# An antibody Fv against thiamine biosynthesis protein S

The target is thiamine biosynthesis protein S from Rhodymeniophycidae, a group of red algae.

Target sequence: MKYNIVFVNGQAFNCYQSMCLKDLLIYLNFDTNLVAVEYNKEIINSSFFDAVILKSQDCIEVITIAGGG

Starting Fv: VH: QVQLQESGPGLVAPSQSLSITCTVSGFSGTFYLDNWVRQPPGKGLEWLGMITNSGRLFYNSALKSRLSISKDNSKSQVFLKMNSLHTDDTARYYCARISGTGRAYWGQGTTLTVSS VL: DIVLTQSPASLSASVGETVTITCRASGNLNGEVAWYQQKQGKSPQLLVYSASNLADGVPSRFSGSGSGTQYSLKINSLQPEDFGSYYCQHSKDSRLTFGGGTKLEIK

Predicted complex (target, then binder):
Amino acid sequence: MKYNIVFVNGQAFNCYQSMCLKDLLIYLNFDTNLVAVEYNKEIINSSFFDAVILKSQDCIEVITIAGGG
Amino acid sequence: QVQLQESGPGLVAPSQSLSITCTVSGFSGTFYLDNWVRQPPGKGLEWLGMITNSGRLFYNSALKSRLSISKDNSKSQVFLKMNSLHTDDTARYYCARISGTGRAYWGQGTTLTVSS
Amino acid sequence: DIVLTQSPASLSASVGETVTITCRASGNLNGEVAWYQQKQGKSPQLLVYSASNLADGVPSRFSGSGSGTQYSLKINSLQPEDFGSYYCQHSKDSRLTFGGGTKLEIK
Repeated sequence: MKYNIVFVNGQAFNCYQSMCLKDLLIYLNFDTNLVAVEYNKEIINSSFFDAVILKSQDCIEVITIAGGG
Repeated sequence: QVQLQESGPGLVAPSQSLSITCTVSGFSGTFYLDNWVRQPPGKGLEWLGMITNSGRLFYNSALKSRLSISKDNSKSQVFLKMNSLHTDDTARYYCARISGTGRAYWGQGTTLTVSS
Repeated sequence: DIVLTQSPASLSASVGETVTITCRASGNLNGEVAWYQQKQGKSPQLLVYSASNLADGVPSRFSGSGSGTQYSLKINSLQPEDFGSYYCQHSKDSRLTFGGGTKLEIK
């Protein structure tokens, strides 16, 4: 069993095999309702965070949505 | 242009199984969800389930025991299998690809009639 | 599972009128609502995604709005080609649910 290495905002993290994007974001203390995510240069709606299975070398950019409301 | 086309048997007897194939072309994204949706005559849309590009599966809980969704990425095909058909499974069956941003592309649908 | 309650179920209107269709959710959808148009005998066509984004080729007389649990589709200055059925749809937690539909008929 090997770990996947993914990059979140340029930082490397070890992830268990079959870990989903939603779980990673929660582990890193992001509020999944308050972020915009670019997964390998594609925008992913928060509705699909639990559908994205992380793979080694995935590049994830997380941007906190400015709360103006 | 993104195109989806369903191919299925048309007419099936009760208690038998349904197999429908969806063939997809022209899509350029790397994350997507391939969905099956049905519509009985004169009624609304009912989601059946989905399979992601990586093979992760989600099913309508009311139908899960009778459904199987699979795919063949080398042929750009998605498959729906439904067991133990009833006459109220008569519907038009659609496949639809949804991008990570929520854009959707639909096939024309294929009609299934379940009748003796 | 989140339930979508779409209203009205049917609506009669004249060409040139403005109509609004609503979709209420039993839980917060965080803006991830789509609207579809379906003409008789045709597949659904995406009009709006992420509550307010028009799909490619959709006329600007269509607009979507809403947040949280309440969403709307507005059609300004109805055209003859706008008559048909409309559905809201959410995909929260990778579960798709459709509203019951609204049939828009010519008066």

The site centres on a mostly loop segment from Glu42 to Ile53, with Lys22 and Asn33 contributing. Binder residues are marked HC (heavy chain) or LC (light chain), and unmarked residues are the target's. Numbering runs sequentially along each chain. Every structure and binding effect described here is a computational prediction, not a measurement.

## The heavy chain around Ala51

The first candidate, the HC p.Phe58His variant, is predicted to be a much weaker binder than the running best, here the starting Fv. HC Phe58 packs against Ala51, and with histidine no reliable pose emerges. In this setting, a more polar ring may be a poor partner for alanine's methyl group.

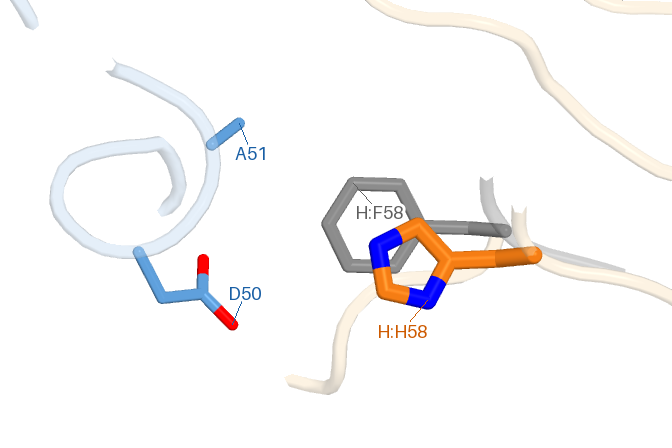
HC p.Phe58His, laid onto the earlier pose beside Asp50 and Ala51, with the old side chain gray, the new one orange and target residues blue. Only one of the repeated predictions is pictured each time, with dashes for its possible hydrogen bonds; the discussion ignores those that don't recur across predictions.

HC p.Phe31Thr leaves the Fv a far weaker binder in the model. HC Phe31 lies against Ile44, Phe48, Ala51 and Val52 while its backbone hydrogen-bonds to Glu42. The variant has no dependable pose, probably because threonine is too small to cover this hydrophobic patch.

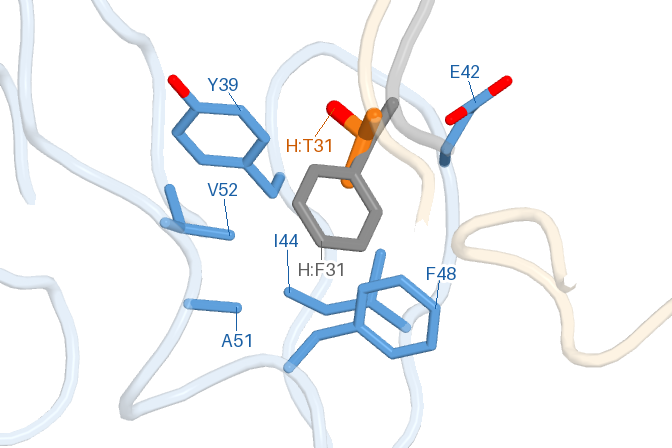
HC p.Phe31Thr with Tyr39, Glu42, Ile44, Phe48, Ala51 and Val52.

According to the prediction, HC p.Thr52Ile makes the binder much worse at holding the target. HC Thr52 only grazes Ala51, yet the placement becomes uncertain with isoleucine. Extra bulk or the missing hydroxyl could be responsible.

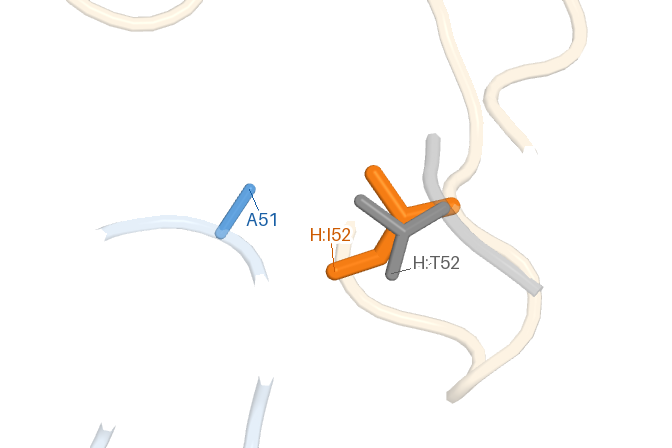
HC p.Thr52Ile beside Ala51.

The variant combining HC p.Thr30Val, p.Phe31Gln and p.Gly100Phe is predicted to bind more weakly than the running best. HC Val30 loses threonine's hydrogen bonds to Glu42, and HC Gln31 leaves the hydrophobic patch. HC Phe100 keeps the backbone bond to Asn45 and reaches Ile44 and Val52, perhaps partly replacing the lost ring.

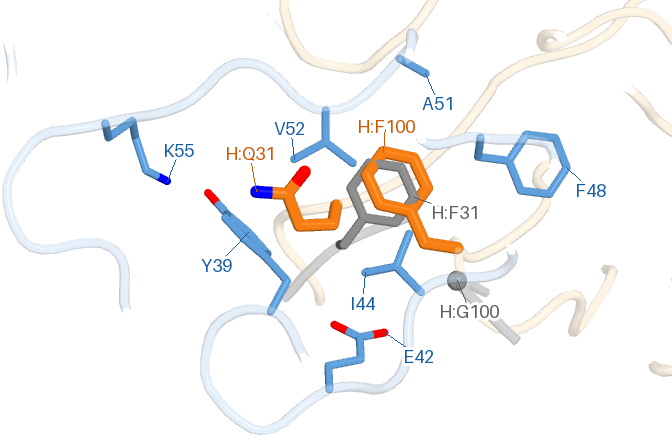
HC p.Gly100Phe and p.Phe31Gln with Tyr39, Glu42, Ile44, Phe48, Ala51, Val52 and Lys55.

## The edge formed by Lys22, Asp50 and Ala51

LC p.Asp93Tyr leaves the Fv a weaker predicted binder. LC Asp93 makes a salt bridge to Lys22 and a backbone bond to Ser47, though it sits near the like-charged Asp50. Tyrosine trades these for packing on Asp50 and Ala51, and HC Arg56 and HC Phe58 lose contacts there. Removing the repulsion apparently does not repay those losses.

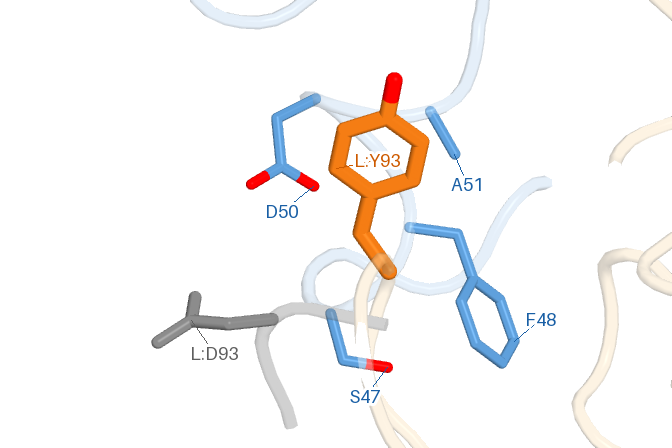
LC p.Asp93Tyr with Ser47, Phe48, Asp50 and Ala51, the old binder laid onto the new pose.

According to the prediction, HC p.Thr52Ser makes the binder better at holding the target. Serine still only brushes Ala51, but HC Phe58 now also packs against Asp50. Shedding a methyl group while keeping the hydroxyl may let the loop settle closer. This candidate becomes the running best.

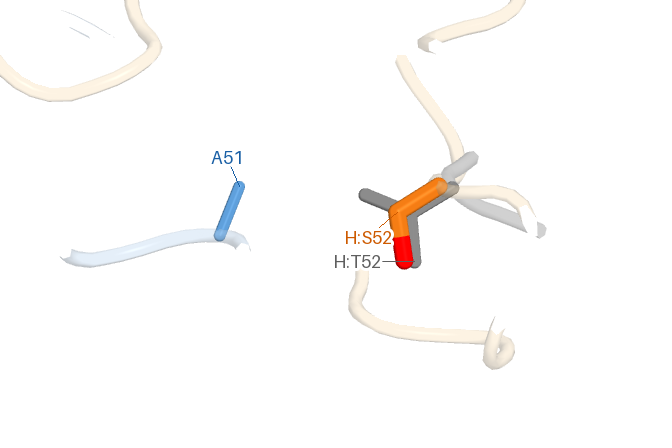
HC p.Thr52Ser beside Ala51.

## The rim near Glu42 and Tyr39

The HC p.Gly100Glu variant is computed to be a much weaker binder than the running best. Glycine's backbone bond to Asn45 disappears, and the new carboxylate lies near Glu42. HC Ser52 and HC Ser54 gain contacts, but HC Phe31 and HC Phe58 both leave Ala51. Since phenylalanine here preserved the Asn45 bond, charge repulsion is a likelier cause than size.

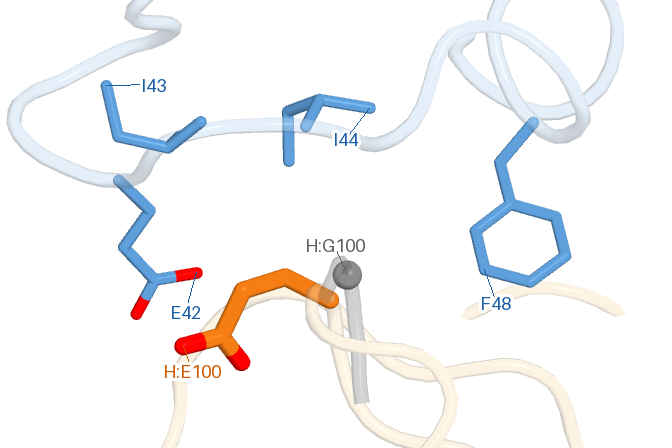
HC p.Gly100Glu with Glu42, Ile43, Ile44 and Phe48.

Together, HC p.Thr30Lys, HC p.Ser54Tyr and LC p.Lys92Tyr leave the Fv a weaker binder in the model. HC Tyr54 hydrogen-bonds to Tyr39 and packs on it, Val52, Ile53 and Lys55, while LC Tyr92 scarcely reaches the target. HC Lys30 loses threonine's side-chain bond to Glu42 without forming a salt bridge, and LC Asp93 loses its bond to Ser47. Those bonds may matter more than the added surface.

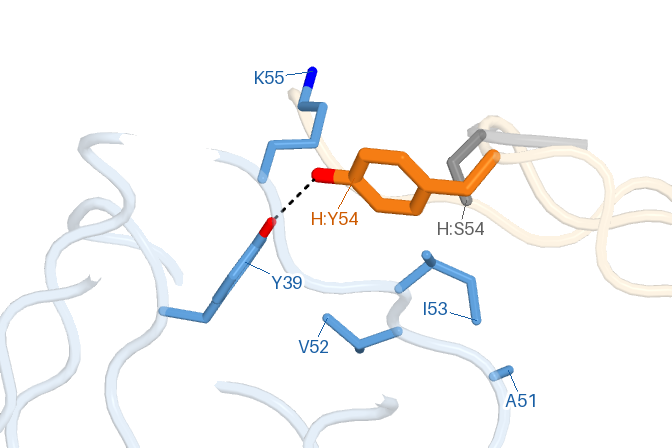
HC p.Ser54Tyr with Tyr39, Ala51, Val52, Ile53 and Lys55.

## Phe48 and its surroundings

According to the prediction, HC p.Phe31Asn, HC p.Ile98Phe and LC p.Asn30Gln make the binder far worse at holding the target. HC Phe31 and HC Ile98 both pack on Phe48, whereas LC Asn30 is peripheral. The variant finds no convincing pose. Losing the HC Phe31 ring could suffice, as the threonine candidate suggests, so the other edits cannot be judged.

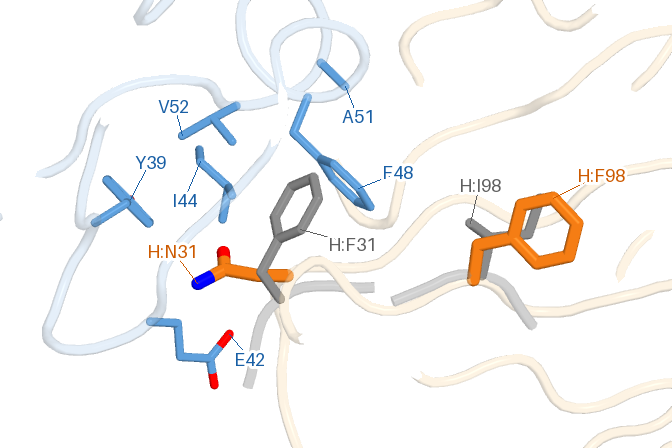
HC p.Phe31Asn and p.Ile98Phe with Tyr39, Glu42, Ile44, Phe48, Ala51 and Val52.

The variant with HC p.Leu33Asn, LC p.Ser50Thr and LC p.Ser91Asn is expected to bind much more weakly than the running best. HC Leu33 and LC Ser91 touch Phe48, and LC Ser50 skims Asn45. No trustworthy pose results, plausibly because two polar amides make poor neighbours for the aromatic ring.

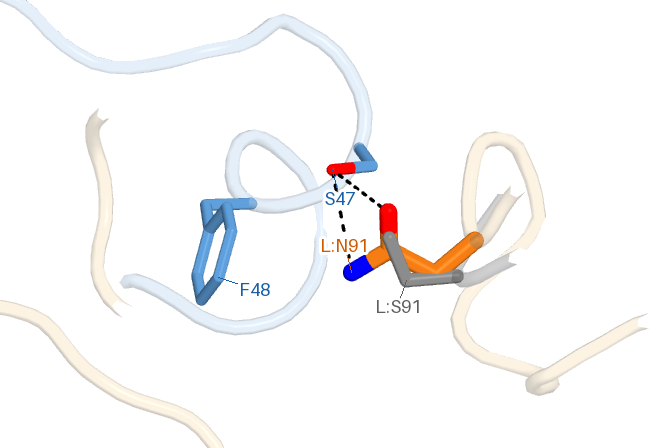
LC p.Ser91Asn with Ser47 and Phe48.

HC p.Leu33Val, HC p.Arg56Leu and LC p.Ser94His leave the Fv a far weaker predicted binder. Valine shortens a partner of Phe48, leucine cannot reproduce arginine's bond to the Asp50 backbone, and histidine replaces a small serine bonded to Ser47 and Asp50. The pose is unresolved, and any of these could be the cause.

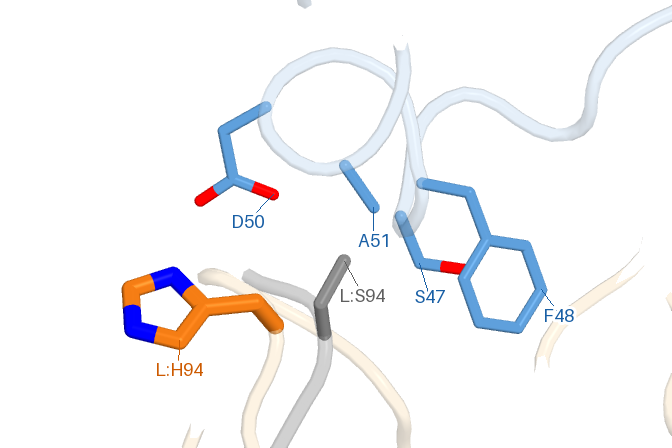
LC p.Ser94His with Ser47, Phe48, Asp50 and Ala51.

According to the prediction, HC p.Ser52Arg makes the binder much worse at holding the target. Serine's light touch on Ala51 gives way to an uncertain pose. Taken with isoleucine and threonine, this suggests that the position has little room.

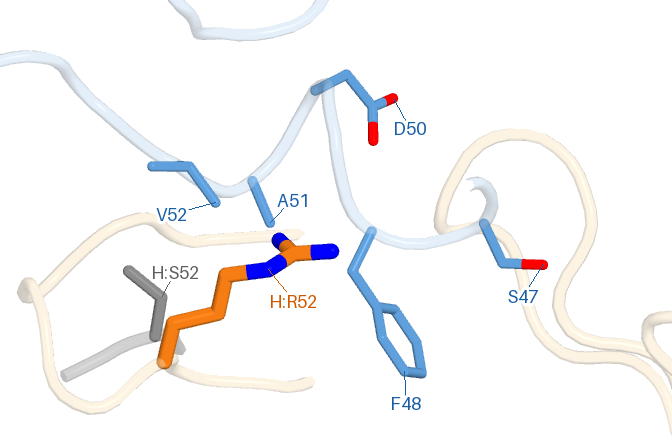
HC p.Ser52Arg, laid onto the earlier pose, with Ser47, Phe48, Asp50, Ala51 and Val52.

## Along the segment from Glu42 to Asp50

The HC p.Thr101Asp variant is predicted to be a much stronger binder than the running best. Aspartate retains threonine's packing on Ile43 and backbone bond to Asn45, and adds a backbone-to-backbone bond with Ile43. LC Asn30 and LC Glu32 gain packing on Asn33 and Ser46, respectively. No salt bridge appears, so the benefit may come from loop conformation. This edit is carried forward.

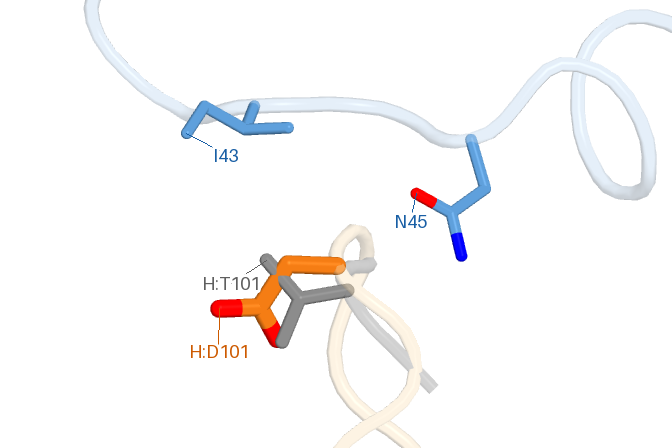
HC p.Thr101Asp with Ile43 and Asn45.

HC p.Gly29Pro, LC p.Glu32Asp and LC p.Ser91Tyr leave the Fv a weaker binder in the model. HC Pro29, like glycine, hardly meets Glu42, and LC Tyr91 adds contacts with Ser47. The shorter LC Asp32 bonds to Asn45 and Ser47 but loses Ser46, while LC Asp93 lets go of Lys22 and Ser47. The disrupted polar network probably outweighs the gains.

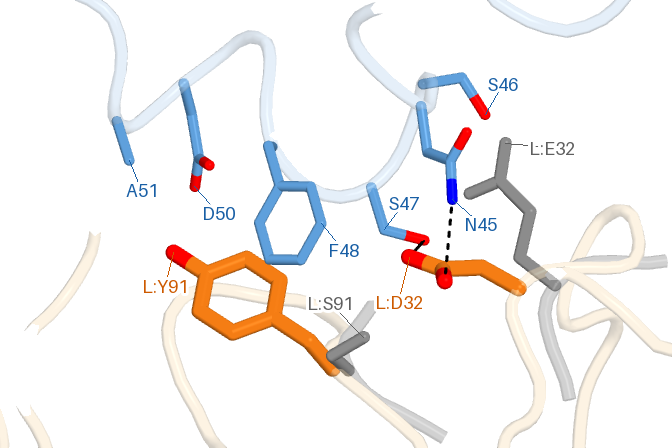
LC p.Glu32Asp and p.Ser91Tyr with Asn45, Ser46, Ser47, Phe48, Asp50 and Ala51.

According to the prediction, HC p.Thr30Ser, p.Asp101Asn and p.Gly102Arg make the binder far worse at holding the target. HC Ser30 loses the bonds to Glu42, and HC Arg102 finds no lasting partner. HC Asn101 keeps the Ile43 bond, but neither it nor HC Gly100 bonds to Asn45 any longer. Two anchors loosen at once, which may explain the drop.

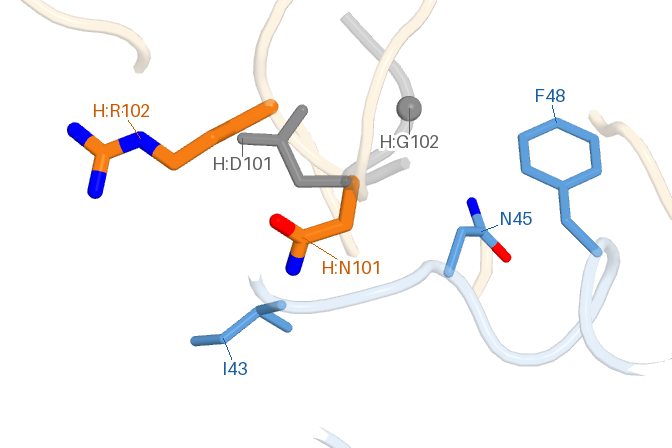
HC p.Asp101Asn and p.Gly102Arg with Ile43, Asn45 and Phe48.

The variant carrying HC p.Phe31Trp, HC p.Gly102Lys and LC p.Asp93Glu is computed to bind much more weakly than the running best. HC Trp31 keeps phenylalanine's contacts, and HC Lys102 reaches Asn45, Ser47 and Phe48. However, LC Glu93 holds no stable contact, HC Phe58 leaves Asp50 and Ala51, and HC Asp101 loses its Asn45 bond. Keeping the charge at LC position 93 does not preserve the salt bridge in this combination.

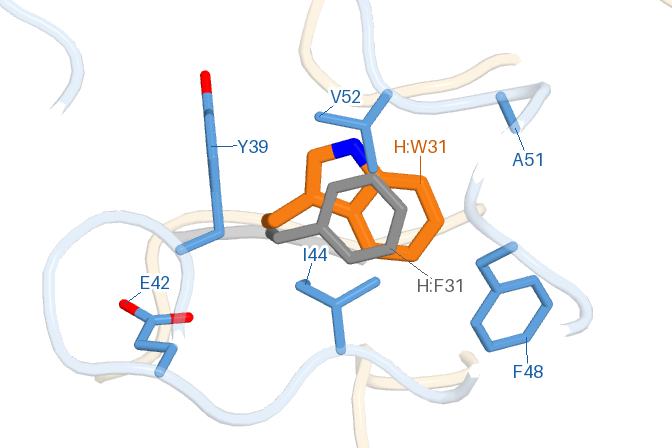
HC p.Phe31Trp with Tyr39, Glu42, Ile44, Phe48, Ala51 and Val52.

HC p.Gly29Tyr, p.Ser54Gly and p.Phe58His leave the Fv a stronger predicted binder. HC Tyr29 packs on Glu42, HC Gly54 only brushes Ile53, and HC His58 swaps packing for a hydrogen bond to Asp50. HC Ser52, LC Ser91 and LC Ser94 gain bonds to Ala51, Ser47 and Asp50, respectively, though LC Ser94 gives up one to Ser47. The same histidine edit fared badly alone in the starting Fv, so its effect seems to depend on context, perhaps the smaller residues at HC positions 52 and 54. All three edits are kept, and none can be credited separately.

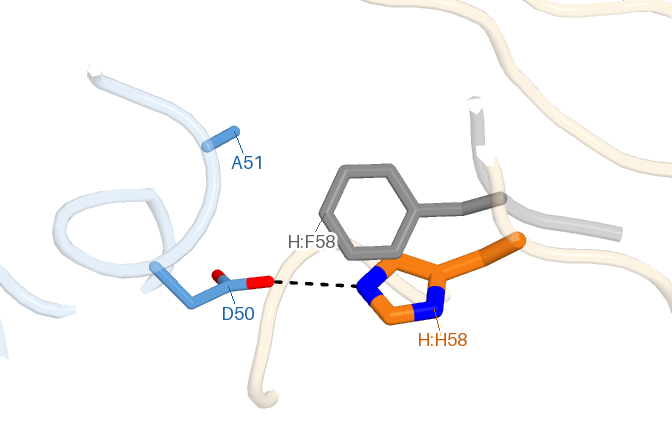
HC p.Phe58His with Asp50 and Ala51.

## The interface as a whole

That last candidate is the overall best, with a confidently modelled interface and far stronger predicted binding than the start. It carries HC p.Gly29Tyr, p.Thr52Ser, p.Ser54Gly, p.Phe58His and p.Thr101Asp, with the light chain unchanged.

Final Fv: VH: QVQLQESGPGLVAPSQSLSITCTVSGFSYTFYLDNWVRQPPGKGLEWLGMISNGGRLHYNSALKSRLSISKDNSKSQVFLKMNSLHTDDTARYYCARISGDGRAYWGQGTTLTVSS VL: DIVLTQSPASLSASVGETVTITCRASGNLNGEVAWYQQKQGKSPQLLVYSASNLADGVPSRFSGSGSGTQYSLKINSLQPEDFGSYYCQHSKDSRLTFGGGTKLEIK

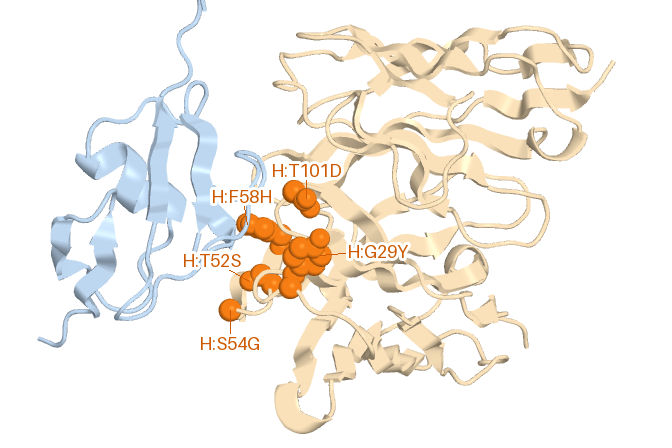
The final complex, with the target pale blue, the binder pale orange and side chains that differ from the start as orange spheres.

The predictions favor a hydrophobic centre ringed by hydrogen bonds. HC Phe31 covers Ile44, Phe48, Ala51 and Val52, while HC Leu33 and HC Ile98 flank Phe48. Around them, HC Thr30 holds Glu42, HC Gly100 and HC Asp101 pair with the backbone at Asn45 and Ile43, and the long LC Glu32 reaches Ser46 and Ser47. The other edge suits a short acid at LC position 93 for Lys22, a small serine at HC position 52, and hydrogen-bond donors around Asp50: HC Arg56, LC Ser94 and, in the final setting, HC His58.

The predictions disfavor small or polar residues at HC position 31, bulk at HC position 52, and an acid at HC position 100 near Glu42. They also warn against adding contact area at the expense of the bonds to Glu42, Asn45 and Ser47 or the salt bridge to Lys22.